Substitutions in a minibinder against ScpB

The target was SMC-Scp complex subunit ScpB from Acetilactobacillus jinshanensis.

Target sequence: MREDSLVITKCARVEGLLYVTGDTGLTVNQLVSVTSLSKNRIELSLKKLNQRFSNDDDCPFQLLNIHGRYQLITKKALNVDIQRYFKNTHTSILTSAALETLTIIAYNQPVTRIEVDDIRGVNSSVTIEKLLRQKLIKKAGRKKTLGNPIMFKTTDEFLNLFGLKNIKQLPKIKK

Starting binder sequence: SKLYRDIAELFKAYLDFQAAKARADEAGGPTPESEIALSHLRRVARKYPELFEGIHEMVERAVQ

Folding the sequences together gives this model.
């Protein structure tokens, strides 16, 4: 009898896949395809995960569902620690140019590099690369115009750095 | 542009204060560094009173 050597449950398989995929997340159909579990089993596993995360104060995670795409994210209760980590790590390396670019993206997102360049009047490739490396911005698809250029938006790490719960808490620019 | 450079100046002051406050909290309370950073943030916020709705809430949230 070797059932004790089976250390991974269906819920753990689903949780592990959501961990590995990070910000991308997975749909139920993608989870079915990867695991070969039935749709009902996947949905039950997601429900059990959500209940366990919500009811266990020792669990740092919660389950985010955006239009059927599931992501494993940290609980809001961690935001103070995460904010301190990013403040201590990121603020010492943000130049005036990087902050200018970041503010343009924050207030105009989703936005392309060319659009940022037009607002700044200078090339933003280096500052965008730095902001991507620091995970303060991310790719947000491609614009349906000539060349299909990549668009950028702010991240959850940006929100944590500024102590914001959501992007709507940014100060509104007066007209 | 001038608008976004002004916003960036405010955000720099805000982030510098948040970093100094985090260090001050670890040290058990306000430090000369955190008080200087807060004073600077307030000066920059007053420099741009016409730029933002909600600037006072942002500054007050930072002080919390």
């Amino acid at each position: 009898m070797r059932e004790d050597s089976l250390v991974i449950t269906k819920c753990a398989r689903v949780e592990g896949l959501l961990y590995v995929t990070g910000d991308t997340g997975l749909t139920v159909n993608q989870l079915v395809s990867v695991t070969s579990l039935s749709k009902n089993r996947i949905e039950l596993s997601l429900k059990k995960l959500n209940q366990r995360f919500s009811n266990d104060d020792d669990c740092p995670f919660q389950l985010l569902n955006i239009h059927g795409r599931y992501q494993l994210i940290t609980k809001k209760a961690l935001n103070v620690d995460i904010q301190r980590y990013f403040k201590n790590t990121h603020t010492s390396i943000l130049t005036s140019a990087a902050l200018e670019t970041l503010t343009i993206i924050a207030y105009n997102q989703p936005v392309t590099r060319i659009e940022v360049d037009d607002i700044r009047g200078v090339n933003s490739s280096v500052t965008i690369e730095k902001l991507l490396r620091q995970k303060l911005i991310k790719k947000a698809g491609r614009k349906k115009t000539l060349g299909n250029p990549i668009m950028f938006k702010t991240t959850d790490e940006f929100l944590n750095l500024f102590g914001l719960k959501n992007i709507k808490q940014l100060p509104k620019i007066k007209k | 542009s001038k608008l976004y450079r002004d916003i960036a100046e405010l955000f720099k002051a805000y982030l510098d204060f948040q970093a100094a406050k985090a260090r001050a909290d670890e040290a058990g309370g306000p430090t000369p560094e955190s008080e200087i950073a807060l004073s600077h943030l307030r000066r920059v916020a007053r420099k741009y009173p016409e730029l933002f709705e909600g600037i006072h809430e942002m500054v007050e949230r930072a002080v919390q």

All structures and effects on binding are a prediction model's presumably reasonable guesses, not measurements.

Round 1. The starting design received Q18R in helix 1 and L51W in a loop. Q18 had only grazed target Q83 and K87, and L51 had shared a backbone hydrogen bond with target K174. The variant was predicted to bind far more avidly than the start and became the current lead. R18 hydrogen-bonded to the backbone of target N160 and L161 and lay against F162, while W51 merely brushed target P171 and K172. Arginine's long reach to backbone carbonyls offered a plausible explanation, although the substitutions were not tested separately.

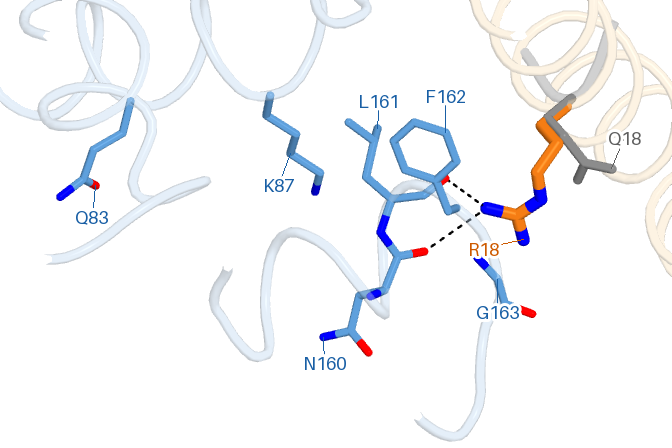
Q18R near target N160, L161 and F162, with the old side chain gray, the new one orange and target residues blue. Each close-up shows one of several predicted models, with close polar atoms joined by dashes; some don't hold up in repeat predictions, and the text doesn't count them.

Round 2. F11M and K12F were made in helix 1. F11 had nestled among target L99, T103, Y107, F162 and L170, and K12 had rested on L99. The pair was dropped, with much worse predicted binding. M11 retained only target L99 and F162, while F12 still met L99. A flexible methionine probably filled this largely hydrophobic patch less well than the ring, though K12F may also have cost something.

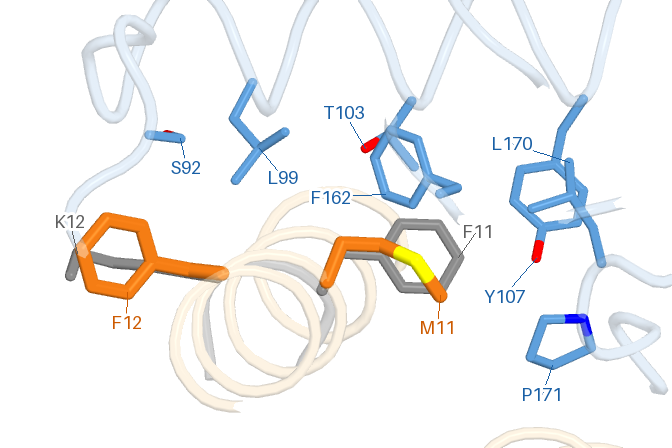
F11M and K12F with target L99, T103, Y107, F162 and L170.

Round 3. I7L was paired with L15R, both in helix 1. I7 had touched target T103 and I173, and L15 had leaned on target L161 and F162. After these substitutions, the binder was expected to bind far more loosely, and the current lead stood. L7 kept its partners and added target Y107. R15 reached target S92 and hydrogen-bonded to the H90 backbone, keeping L161 but leaving F162. Placing a charge beside that nonpolar surface seemed the likelier liability.

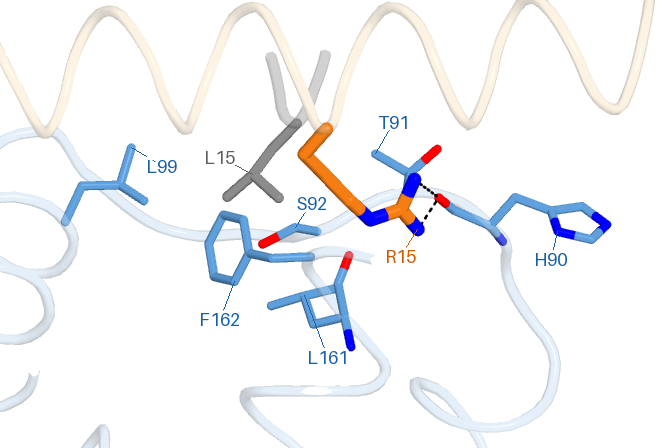
L15R with target H90, S92, L161 and F162.

Round 4. F11L and R23K changed two helix 1 residues: F11, in its patch around target Y107 and F162, and R23, which had touched target H90. Against the current lead, the variant lost on predicted affinity and was set aside. L11 reached only target T103 and F162, and K23 had no lasting contact. Leucine preserved the hydrophobic character, but was perhaps too small to span the patch.

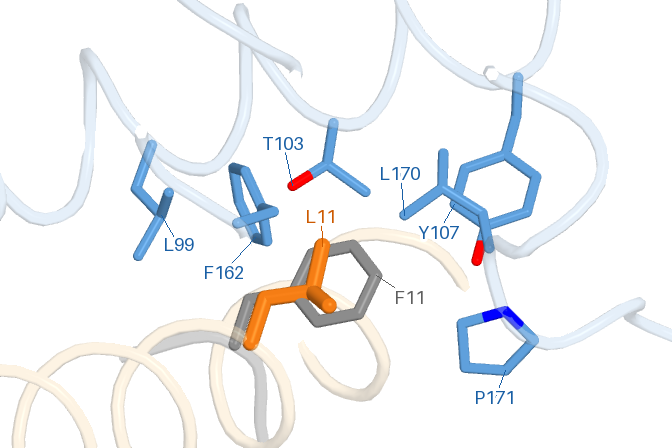
F11L with target L99, T103, Y107, F162 and L170.

Round 5. F11Y and L15M replaced helix 1 neighbours that had both contacted target F162. Relative to the current lead, they made a much poorer binder in the prediction and were not kept. Y11 hydrogen-bonded to target Y107 and stayed on F162, but lost L99, T103 and L170. M15 held target L161 and F162 and added L99. Accommodating the hydroxyl may have shifted the ring, trading broad packing for a polar contact.

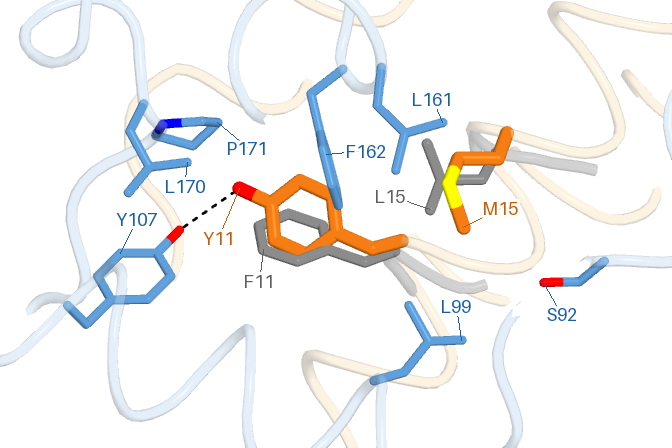
F11Y and L15M with target L99, Y107, L161 and F162.

Round 6. R5Y and R23M replaced helix 1 arginines that had lain against target E100 and H90, respectively. The variant was predicted to bind about as well as the current lead, which was retained. Y5 only skimmed target S96 and E100, while M23 contacted target K87 and H90. Either neither arginine mattered greatly, or a loss at one position offset a gain at the other.

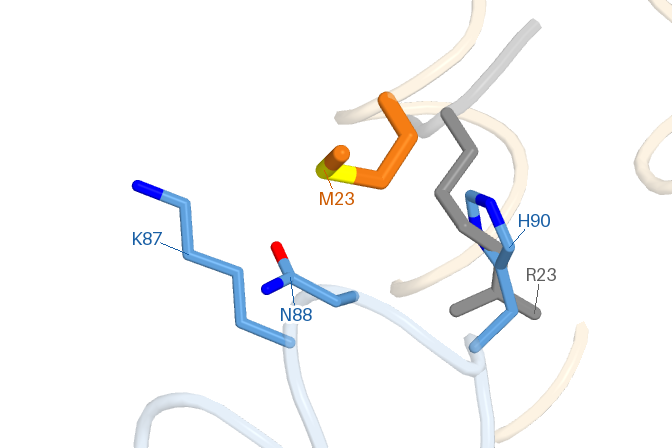
R23M with target K87, N88 and H90.

Round 7. S1W at the N-terminus came with R23L in helix 1. S1 had sat against target I119, sharing a backbone hydrogen bond, and R23 had met target H90. The variant was dropped, as modelled binding was far worse. W1 lay on target I119 and R120 without that bond, L23 kept H90, and binder Y4 lost target T103. The bulky indole may have disturbed the seating of the start of helix 1.

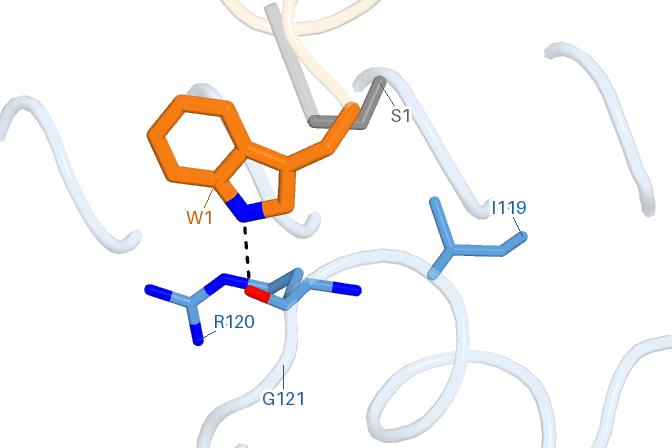
S1W with target I119, R120 and G121.

Round 8. S1I and F11Q altered the terminal residue bonded to target I119 and the helix 1 ring among target L99, Y107 and F162. Afterwards, the binder was expected to bind much more loosely, and neither was carried forward. The variant could not be placed reliably on the target, so its contacts offered no explanation. On chemical grounds, a polar amide would probably suit the hydrophobic patch poorly.

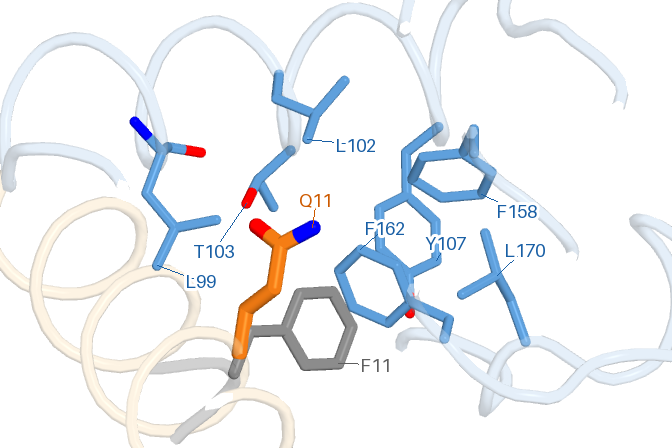
F11Q laid onto the earlier design's pose, with target L99, T103, Y107, F162 and L170.

Round 9. Y4L in helix 1 was combined with E50W in a loop. Y4 had fitted against target T103, I104, Y107 and I119 and hydrogen-bonded to N108, whereas E50 had hardly reached target K174. Against the current lead, the variant lost heavily on computed affinity and was discarded. L4 touched only target I104, and W50 settled against target I173 and K174. The new loop packing apparently could not make up for losing the tyrosine's ring and hydroxyl.

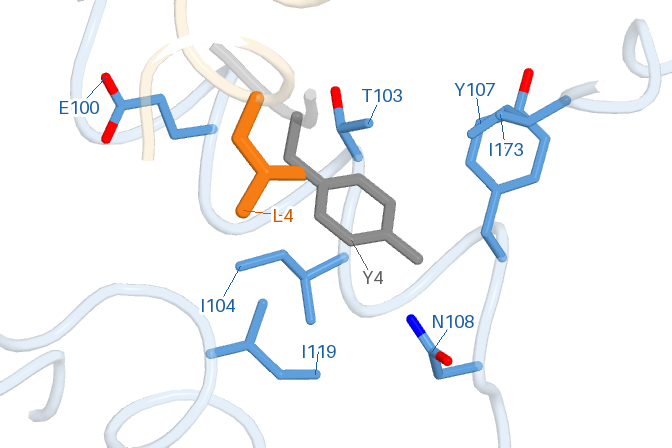
Y4L with target T103, I104, Y107, N108 and I119.

Round 10. Y4D and L15F were introduced in helix 1, where Y4 had bonded to target N108 amid nonpolar neighbours and L15 had covered target L161 and F162. They made the design a far poorer predicted binder than the current lead, which stayed. No dependable binding arrangement emerged, leaving the new contacts unknown. A short, charged aspartate was presumably a poor match for the surface around target I104 and I119.

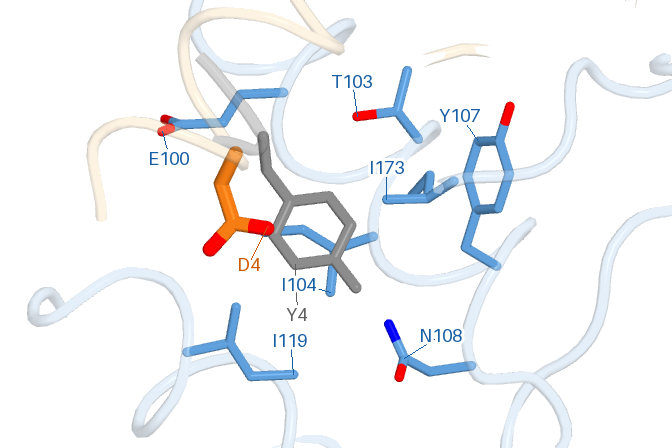
Y4D with target T103, I104, Y107, N108 and I119.

Round 11. L10F in helix 1 and P49E in a loop replaced residues that had made no persistent target contact. The variant was predicted to bind more avidly and became the current lead. F10 lightly touched target P171, and the E49 backbone hydrogen-bonded to target K174. Binder I7 and F11 gained target P171, and binder R61 bonded to the target Q169 backbone, although binder Y4 and I7 lost target T103, and I7 also lost I173. Removing proline frees a backbone amide and relaxes the loop; this, the larger ring, or both may have improved the fit to the target's C-terminal tail.

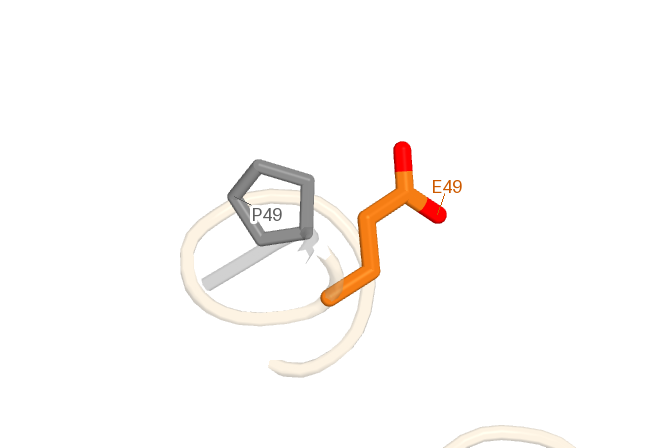
P49E, with no target residue near enough to be drawn.

Round 12. F11N and L15K were made in helix 1. F11 had by now added target P171 to its patch, and L15 still lay on target L161 and F162. After the change, the binder was expected to bind far more loosely, so the current lead was kept. Its position on the target was too uncertain to assign contacts. Making both side chains polar probably removed much of the hydrophobic core of the interface.

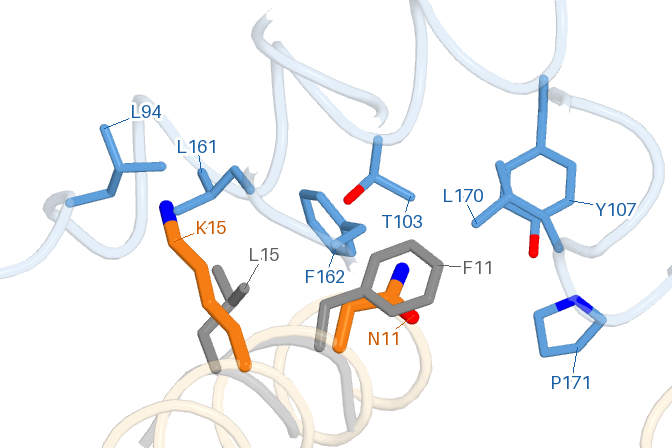
F11N and L15K laid onto the earlier design's pose, with target Y107, L161, F162 and L170.

Round 13. L15S and R18W changed helix 1 residues that had both touched target F162, with R18 also bonding to the N160 and L161 backbone. The pair was dropped for much worse predicted binding. S15 had no stable contact, and W18 only grazed target L161. Serine was probably too short and polar for that surface, and tryptophan did not reproduce arginine's hydrogen bonds.

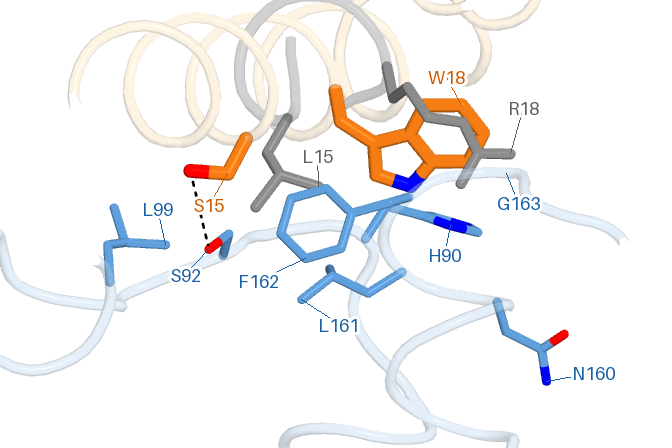
L15S and R18W with target N160, L161 and F162.

Round 14. F11Y was paired with L15F, again at the helix 1 positions that had shared target F162. Against the current lead, the variant lost on predicted affinity and was not adopted. Y11 hydrogen-bonded to target Y107 and kept T103 and F162, but gave up L99, L170 and P171. F15 added target L99, while binder R18 lost target F162 and its bond to N160. As in round 5, the hydroxyl seemed not to repay the lost packing, and the larger F15 may have crowded R18.

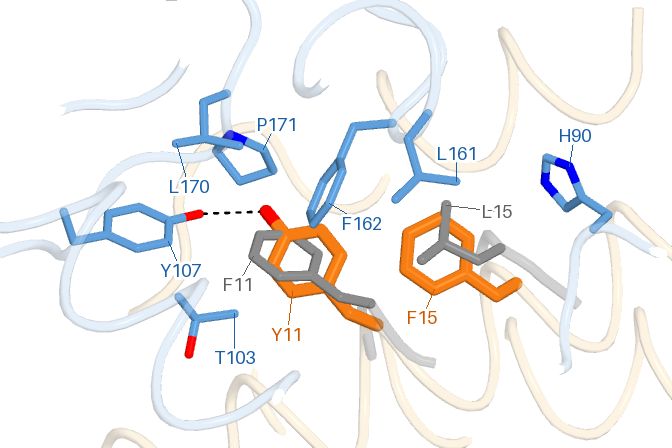
F11Y and L15F with target T103, Y107, L161 and F162.

Round 15. L15M in helix 1 came with R61S in helix 3. L15 had contacted target L161 and F162, and R61 had rested on target Q169 and bonded to its backbone. Relative to the current lead, the pair gave a much poorer modelled binder and was rejected. M15 kept its partners and added target L94 and L99, whereas S61 made no sustained contact. Losing arginine's hold on the tail was a plausible cause, but L15M had also featured in the large drop of round 5 and could not be cleared.

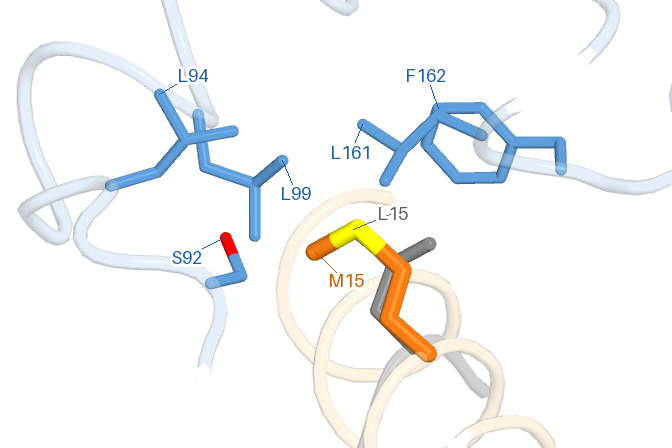
L15M with target L94, L99, L161 and F162.

Round 16. K12R in helix 1 was combined with F52L in a loop. K12 had touched target L99, and F52 target I173. The variant was predicted to bind more avidly than the current lead and replaced it. R12 kept target L99 and hydrogen-bonded to the L94 backbone, and L52 met both target P171 and I173. Binder I7 regained target T103 and I173, though it and binder F11 left P171. The added bond, a better loop fit, or both could explain the gain.

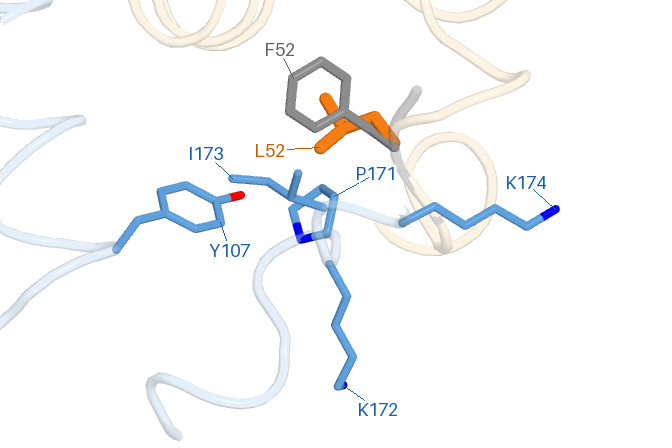
F52L with target P171, K172, I173 and K174.

The round 16 variant was the best overall, with far better predicted binding than the start. It carried L10F, K12R, Q18R, P49E, L51W and F52L.

Final binder sequence: SKLYRDIAEFFRAYLDFRAAKARADEAGGPTPESEIALSHLRRVARKYEEWLEGIHEMVERAVQ

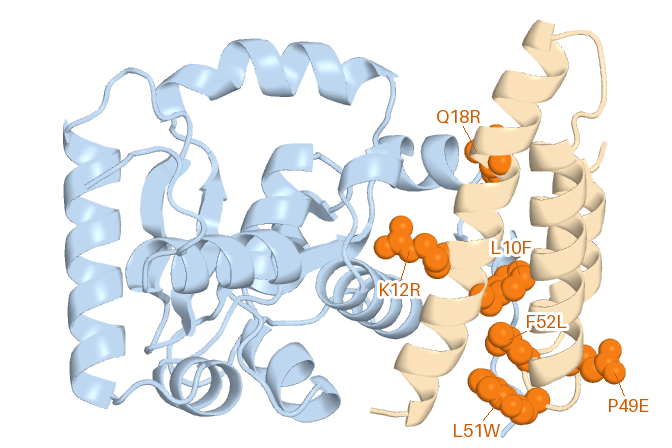
The final complex, with the target pale blue, the binder pale orange and side chains that differ from the start as orange spheres.

For this target, the predictions favored a hydrophobic face on binder helix 1. That meant tyrosine at position 4, spanning target T103, I104, Y107 and I119 and bonding to N108; phenylalanine at 11, among target L99, T103, Y107, F162 and L170; and leucine at 15, on target L161 and F162. Binder Y14, never varied, also engaged F162. Around this core, the favored designs placed arginines at 12, 18 and 61, donating hydrogen bonds to the target backbone at L94, N160 and L161, and Q169, respectively. They also held the target's tail through backbone bonds from binder W51 and E53 and nonpolar packing from binder L52, I55 and M58.

The predictions disfavored variants with smaller or charged residues at binder position 4, any tested replacement of F11 or L15, large hydrophobic residues at position 1, or loss of R18 or R61. Because substitutions always came in pairs, each of these single-position preferences remained an inference.